Editing a minibinder against a PepSY-like protein

The target is the beta-lactamase-inhibitor-like PepSY-like domain-containing protein.

Target sequence: MKSLKFILQIAFILLFATDYTMAQDSKTMLKAERIKSDQLPPEVIDAYKKKYPNANLKQIVKIPLNVYKEDWQIDELEHPDGSEQFYKLYLTGTNMHLEALYDAEGNLVRANEVAKNVKMPKKIGDYVYNNYKSYHVKSDKVKRLIEPNAINAEWEILVVKGKEKKRLLFDTDGNFVKEK

Starting binder: EEEYDLKNLTKDQFASLMFKAAMEADDDDELVATIKEILSATGKIDPDKLADNGSDSFYDQALDAYLAQ

Here is the predicted structure of the unmutated complex.
């Protein structure tokens, strides 16, 4: 397989995040399944269109509670409506891709966002200007983990000088984290 | 550990792989190149039949083409 490092990174993250044992014996296993938009609860439709009005819904995966708990390590007490169903939405827009997880009542549980060509905060721009004067910015990207009460961001600024590339990482507050 | 069979990706696996490509790509050119490699590896969609009018458009076309199967 050509992307062995990429696959190993995925497996490492999943093993850490999904400490799943195969010791369970009595379960009716429902699978994650692709569904059409007319099978979404109206509350989910209203929620994503309100929050992301310019995005196109590309795919929906209906996720049963048992798969949800294993993949996301969420306590059983956190299914507020007693629903055994969650909905993972793949949304796209101009310079934006989103993977959003909703419960059946339209509450956003978690979203991963990749946005590019977003005006970077002044603090980040100043840092790059002052510390990488001989480089120019080729691209910017922000990755956001969006939860009900928190947004955590990682800014990735690609700077180039000839054939040299450096990826500069900044945190939610615009503080420099490291060079990659 | 999880290994994708690129010849037999489910629609969910394809969408997930595309999103991970967007997360990991350095820039738009790399994203488009990665998507072309994924499509070629599936053997189901010829990437040369898609218009390369920017990474957003290419991403959408690739996703629409694979999901329409």
């Amino acid at each position: 397989m050509k992307s062995l490092k990429f696959i190993l990174q995925i497996a490492f993250i999943l093993l850490f995040a999904t400490d799943y044992t195969m010791a369970q014996d009595s379960k009716t296993m429902l699978k994650a399944e692709r569904i059409k938009s007319d099978q979404l609860p109206p509350e989910v439709i209203d929620a994503y269109k309100k929050k992301y009005p310019n995005a196109n819904l590309k795919q929906i995966v209906k996720i049963p509670l048992n798969v949800y708990k294993e993949d996301w390590q969420i306590d059983e007490l956190e299914h507020p409506d007693g629903s055994e169903q969650f909905y993972k939405l793949y949304l796209t827009g101009t310079n934006m891709h989103l993977e959003a997880l909703y419960d059946a009542e339209g509450n956003l549980v978690r979203a991963n966002e990749v946005a590019k060509n977003v005006k970077m905060p002044k603090k980040i721009g100043d840092y790059v200007y002052n510390n990488y004067k001989s480089y120019h910015v080729k691209s910017d990207k922000v990755k956001r983990l969006i939860e009900p009460n928190a947004i955590n961001a990682e800014w990735e600024i690609l700077v180039v000088k000839g054939k040299e590339k450096k990826r500069l990482l900044f945190d939610t507050d615009g503080n420099f984290v490291k060079e990659k | 550990e999880e290994e994708y069979d690129l010849k037999n990706l489910t629609k969910d696996q394809f969408a997930s792989l595309m999103f991970k490509a967007a997360m990991e790509a350095d820039d738009d050119d790399e994203l488009v190149a990665t998507i072309k490699e994924i499509l070629s590896a599936t053997g189901k969609i010829d990437p040369d039949k898609l218009a390369d009018n920017g990474s957003d458009s290419f991403y959408d076309q690739a996703l629409d083409a694979y999901l329409a199967q």

All structures and binding effects here are computational predictions, not experimental measurements.

1. Problem: The parent sequence, meaning the best design so far, is initially the starting binder. Its A15 touches target Y90, M23 meets target V114, K141 and K143, and D64 salt-bridges target K58. Describe the change in predicted affinity resulting from A15M, M23V and D64W. Solution: Predicted affinity falls sharply, and the mutant is discarded. No reliable bound arrangement emerges, so contacts cannot show which edit is responsible.

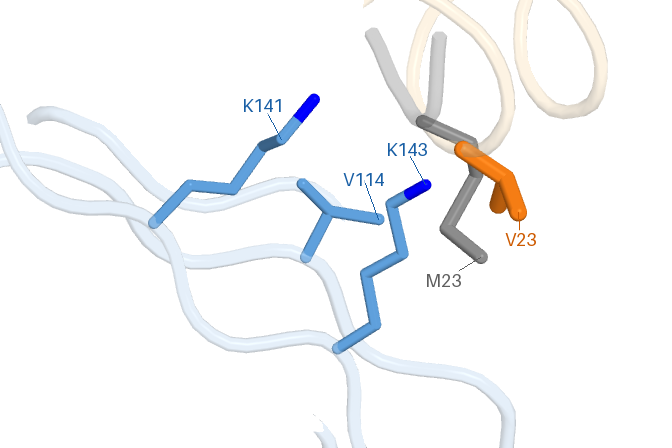
Binder edit M23V with target V114, K141 and K143; close-ups show old side chains gray, new ones orange and target residues blue. Throughout, dashed lines are the polar contacts of just the one model drawn; the description keeps to bonds found in a majority of the models.

2. Problem: Binder K11 lies against the like-charged target R34, A15 touches target Y90, and F19 covers target H97, L98, E99, N112 and V114. Is the K11D, A15L, F19M mutant predicted to enhance binding? Solution: No, it reduces predicted binding and is dropped. D11 pairs with target R34 and L15 adds target Q59, but M19 trades target L98 and V114 for E113. Losing the broad aromatic ring may outweigh the improved charge pairing.

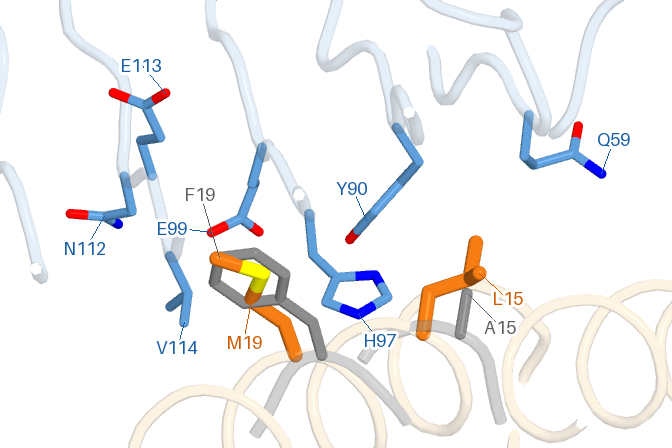
Binder edits F19M and A15L with target Q59, Y90, H97, E113 and V114.

3. Problem: Binder D28, in helix 2, salt-bridges target K116, while D60, in helix 3, hydrogen-bonds to target T92. Answer with up, down, or flat: how does the D28H, D60W mutant affect predicted binding? Solution: Far down, so the parent sequence stays. The binder docks differently, with H28 lacking a stable partner and W60 against target R34 and Q59. Removing two polar anchors probably undermines the original placement.

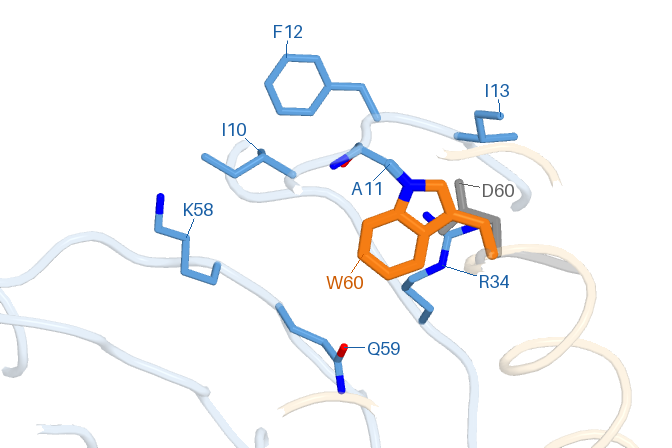
Binder edit D60W with target R34, K58 and Q59, the old binder overlaid on the new pose.

4. Problem: Binder E2 has no lasting target contact, and L63, in helix 3, rests against target K58. Describe the change in predicted affinity resulting from E2K and L63F. Solution: Predicted affinity holds about steady, and neither edit is kept. The binder shifts, bringing A15 against target Q59, but F63 still meets only target K58. Either hydrophobic side chain seems adequate beside that lysine's carbon chain.

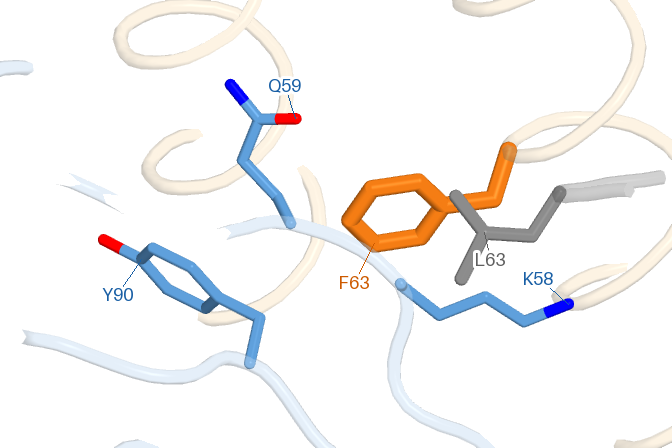
Binder edit L63F with target K58, Q59 and Y90.

5. Problem: Binder loop residue D12 touches target V61, and S16, in helix 1, grazes target Y90. Is the D12L, S16F mutant predicted to enhance binding? Solution: No, predicted binding is essentially unaltered, and the parent sequence stays. L12 adds target A32 and R34, while F16 only brushes target Y90 and E99. The added hydrophobic surface may be too poorly buried to help.

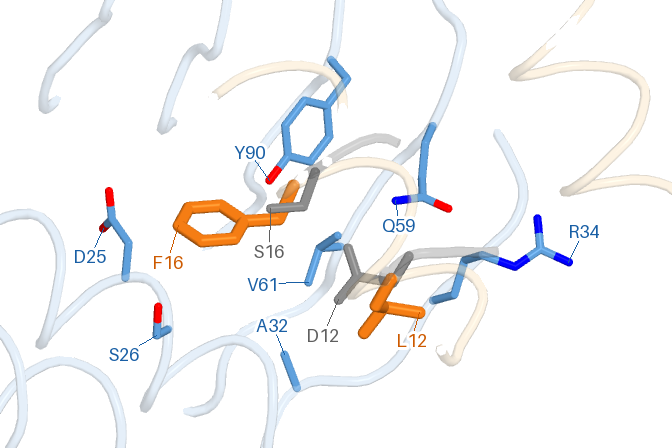
Binder edits D12L and S16F with target A32, R34, V61 and Y90.

6. Problem: Binder E3 has no stable target partner, and A15, in helix 1, touches target Y90. Up, down, or flat: how does the E3D, A15P mutant affect predicted binding? Solution: Up, and both edits enter the parent sequence. D3 remains free, P15 meets target Q59 and Y90, and binder D12 leaves target V61 to salt-bridge target R34. Proline's compact, rigid ring may seat the helix favorably, though its effect is not isolated.

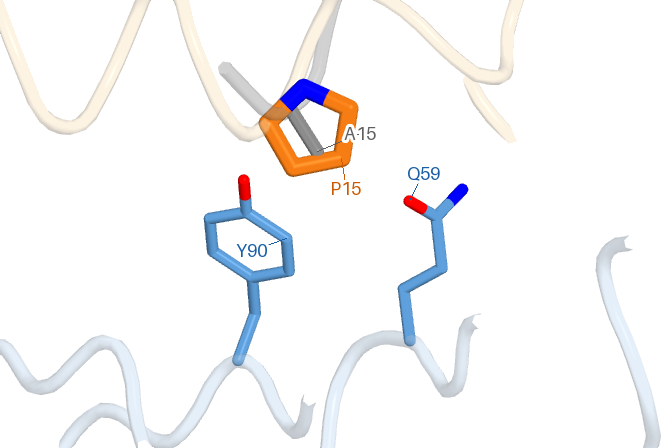
Binder edit A15P with target Q59 and Y90.

7. Problem: Binder P15 touches target Q59 and Y90, and M23 lies against target V114 and K143. Binder D56 touches target T94, hydrogen-bonds to target N95's backbone and salt-bridges target K116. Describe the change in predicted affinity resulting from P15A, M23E and D56G. Solution: Predicted affinity falls steeply, and the edits are discarded. A15 loses target Q59, E23 keeps its packing but loses a backbone hydrogen bond to target K143, and G56 holds nothing steadily. Stripping away the aspartate's network plausibly contributes.

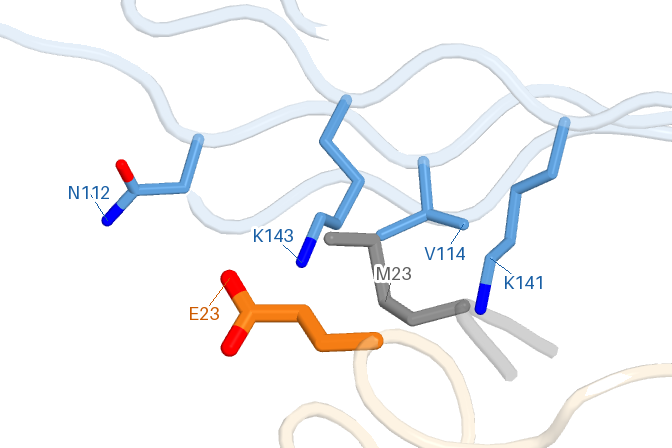
Binder edit M23E with target N112, V114, K141 and K143.

8. Problem: Binder E2 and K7 lack lasting target contacts, while loop residue D26 salt-bridges target R167 and makes a backbone hydrogen bond to target S139. Is the E2I, K7E, D26A mutant predicted to enhance binding? Solution: Yes, it enhances predicted binding and becomes the parent sequence. I2 stays free and E7 grazes target K2. A26 loses the salt bridge but still meets both partners, and binder E24 gains a backbone hydrogen bond to target R167. A smaller side chain may let the loop settle better, although the edits cannot be separated.

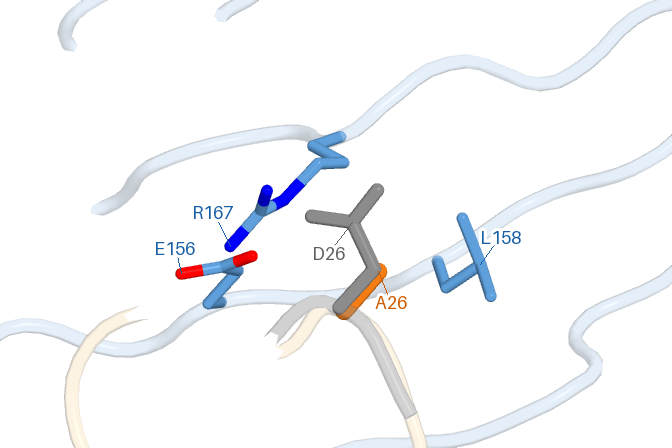
Binder edit D26A with target E156, L158 and R167.

9. Problem: Binder S16 brushes target Y90, and Y59, in helix 3, lies across target T92 and H97. Up, down, or flat: how does the S16W, Y59S mutant affect predicted binding? Solution: Down, so neither edit is kept. W16 hydrogen-bonds to target Q59 and spreads over target V61, K88, L89, Y90 and E99, while S59 scarcely reaches target H97. The tryptophan's new contacts may not repay the loss of the tyrosine ring.

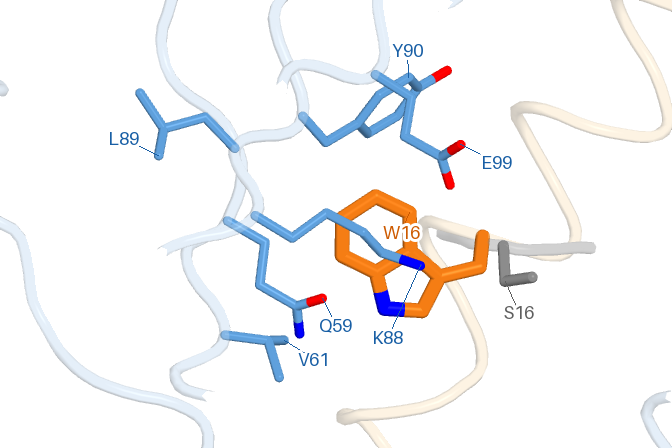
Binder edit S16W with target Q59, V61, K88, L89, Y90 and E99.

10. Problem: Binder E1 and Y4 sit in the N-terminal loop without stable target contacts. Describe the change in predicted affinity resulting from E1P and Y4F. Solution: Predicted affinity holds roughly steady, and the parent sequence stays. The binder shifts, but neither new residue engages the target, which probably explains the indifference.

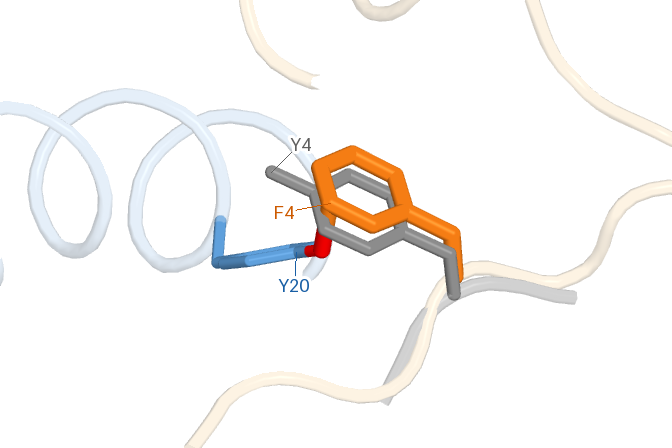
Binder edit Y4F with target Y20.

11. Problem: Binder E24, ending helix 1, makes a backbone hydrogen bond to target R167, and D28 salt-bridges target K116. Is the E24D, D28E mutant predicted to enhance binding? Solution: No, predicted binding is about the same, and the mutant is set aside. Both interactions survive, though binder A22 loses target H97. These positions appear to accept either length of acid.

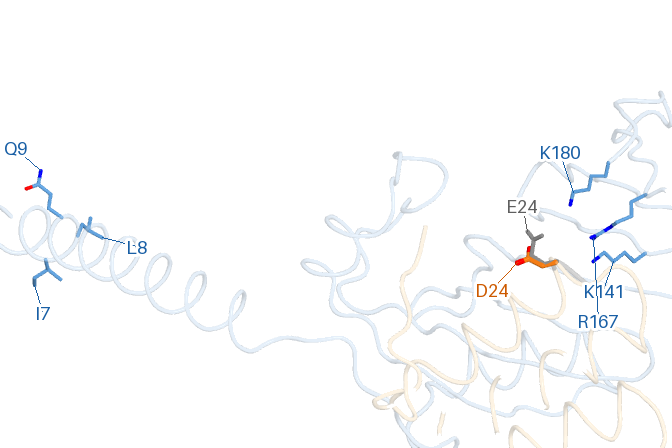
Binder edit E24D with target K141, R167 and K180.

12. Problem: Binder D28 and D64 salt-bridge target K116 and K58, respectively. Up, down, or flat: how does the D28V, D64E mutant affect predicted binding? Solution: Down, and the parent sequence stays. V28 only skims target N95, K116 and N117, E64 finds no lasting partner, and binder F19 slips off target V114. Losing both salt bridges is the likely cost, despite some new contacts elsewhere.

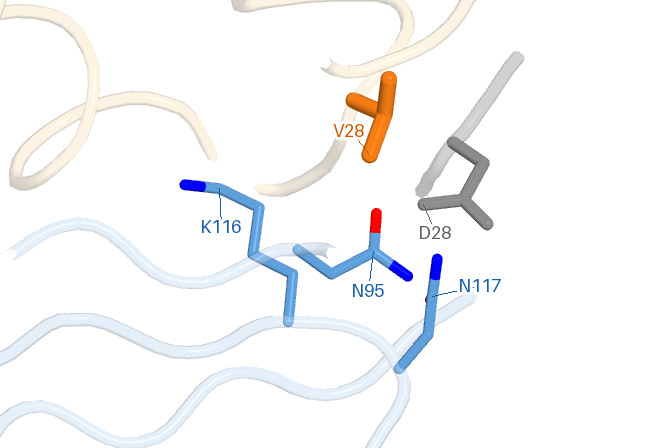
Binder edit D28V with target N95, K116 and N117.

13. Problem: Binder E24 has its backbone hydrogen bond to target R167, and D60 now salt-bridges target K58. Describe the change in predicted affinity resulting from E24K and D60Y. Solution: Predicted affinity falls sharply, and both edits are dropped. K24 keeps the backbone bond, Y60 merely leans on target K58, and binder D56 loses target T94. Replacing two acids, one with a base, probably suits these positively charged surroundings poorly.

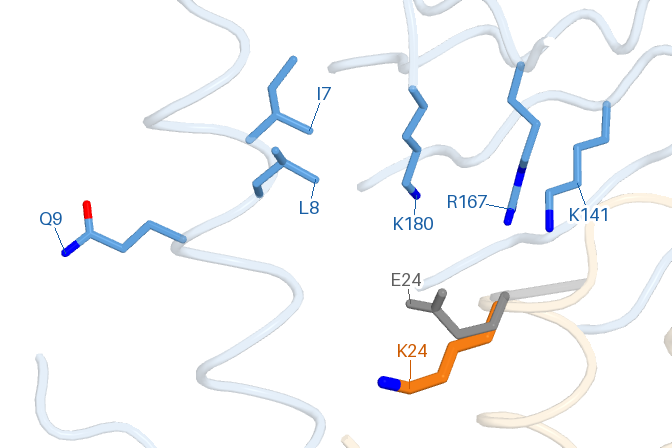
Binder edit E24K with target K141, R167 and K180.

14. Problem: In binder helix 1, S16 grazes target Y90 and K20 rests on target I10. Is the S16K, K20L mutant predicted to enhance binding? Solution: Yes, it enhances predicted binding and becomes the parent sequence. K16 lies against target Y90 despite the like-charged target K88 nearby, L20 meets target L8, and binder E1 reaches target I7. Leucine plausibly suits the target's hydrophobic N-terminal stretch, while lysine's long carbon chain can cover an aromatic ring.

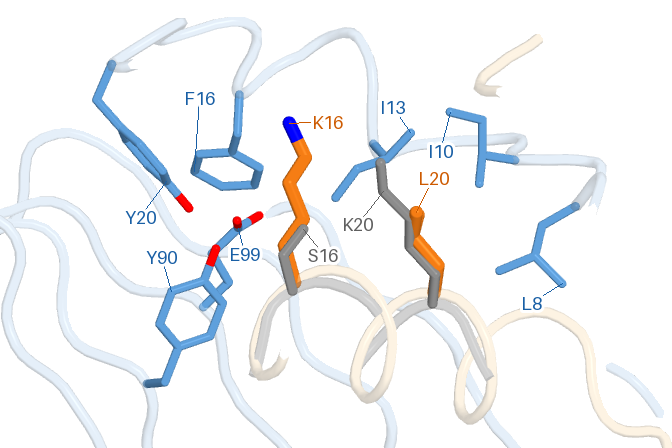
Binder edits S16K and K20L with target L8, I10 and Y90.

15. Problem: Binder D12 salt-bridges target R34, F19 covers the target patch around H97 and V114, and A21 has no stable partner. Up, down, or flat: how does the D12Q, F19Y, A21Y mutant affect predicted binding? Solution: Far down, so the mutant is discarded. Q12 touches target M29, A32 and R34, Y19 adds hydrogen bonds to the backbone of target N112 and E113, and Y21 meets target L8. However, the salt bridge to target R34 disappears, as does one between binder D29 and target K138. These losses, or the cost of burying a hydroxyl, may outweigh the gains.

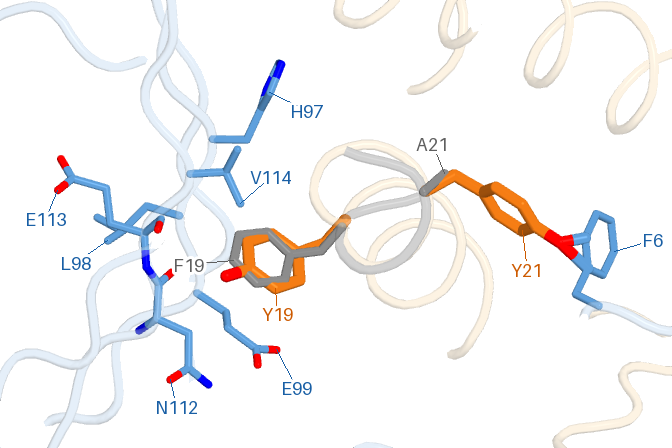
Binder edits F19Y and A21Y with target F6, H97, N112, E113 and V114.

16. Problem: Binder Y4 now brushes target L4 and F6, and P15 sits against target Q59 and Y90. Describe the change in predicted affinity resulting from Y4L and P15Q. Solution: Predicted affinity falls, and the parent sequence stays. Binder L4 grazes target L14 and Q15 retains both partners, but binder K11 loses its backbone hydrogen bond to target Q59, and D12 its salt bridge to target R34. Proline may therefore help position the preceding loop.

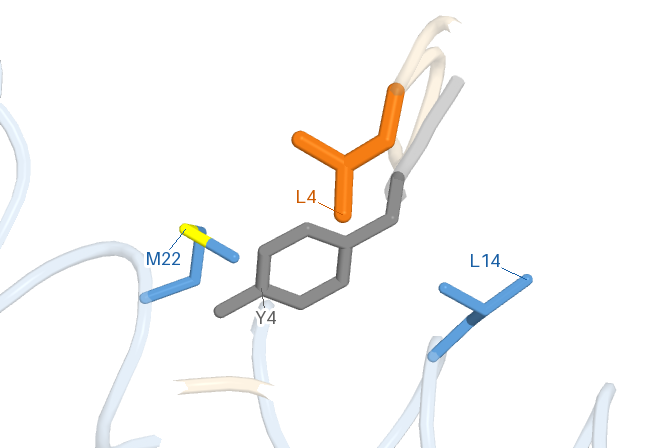
Binder edit Y4L with target L14 and M22, the old binder overlaid on the new pose.

The best design is mutant 14, which carries E2I, E3D, K7E, A15P, S16K, K20L and D26A and is predicted to bind far better than the start.

Final binder: EIDYDLENLTKDQFPKLMFLAAMEAADDDELVATIKEILSATGKIDPDKLADNGSDSFYDQALDAYLAQ

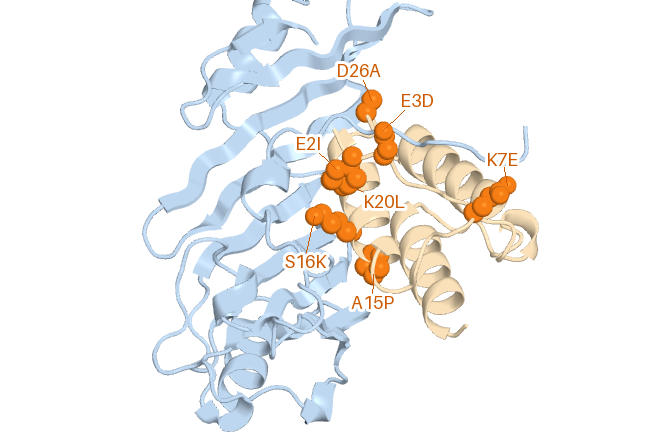
The final complex, with the target pale blue, the binder pale orange and side chains that differ from the start as orange spheres.

Against this target, the predictions favor a hydrophobic center bordered by acids. In binder helix 1, that means proline at 15 against target Q59 and Y90, phenylalanine at 19 over target H97 and V114, and methionine at 23 against target V114 and K143. They also favor lysine at 16 beside target Y90, leucine at 20 beside target L8, a small loop residue at 26 near target R167, and tyrosine at 59 over target T92 and H97.

The favored acids pair binder 12 with target R34, binder 24 with target K180, binder 27 and 29 with target K138, binder 28 and 56 with target K116, and binder 60 and 64 with target K58. Because every mutant combines edits, these preferences remain inferences. The predictions discourage replacing binder P15, F19, M23 or Y59, removing the acids facing target K58 and K116, and adding bulk merely to make more contacts.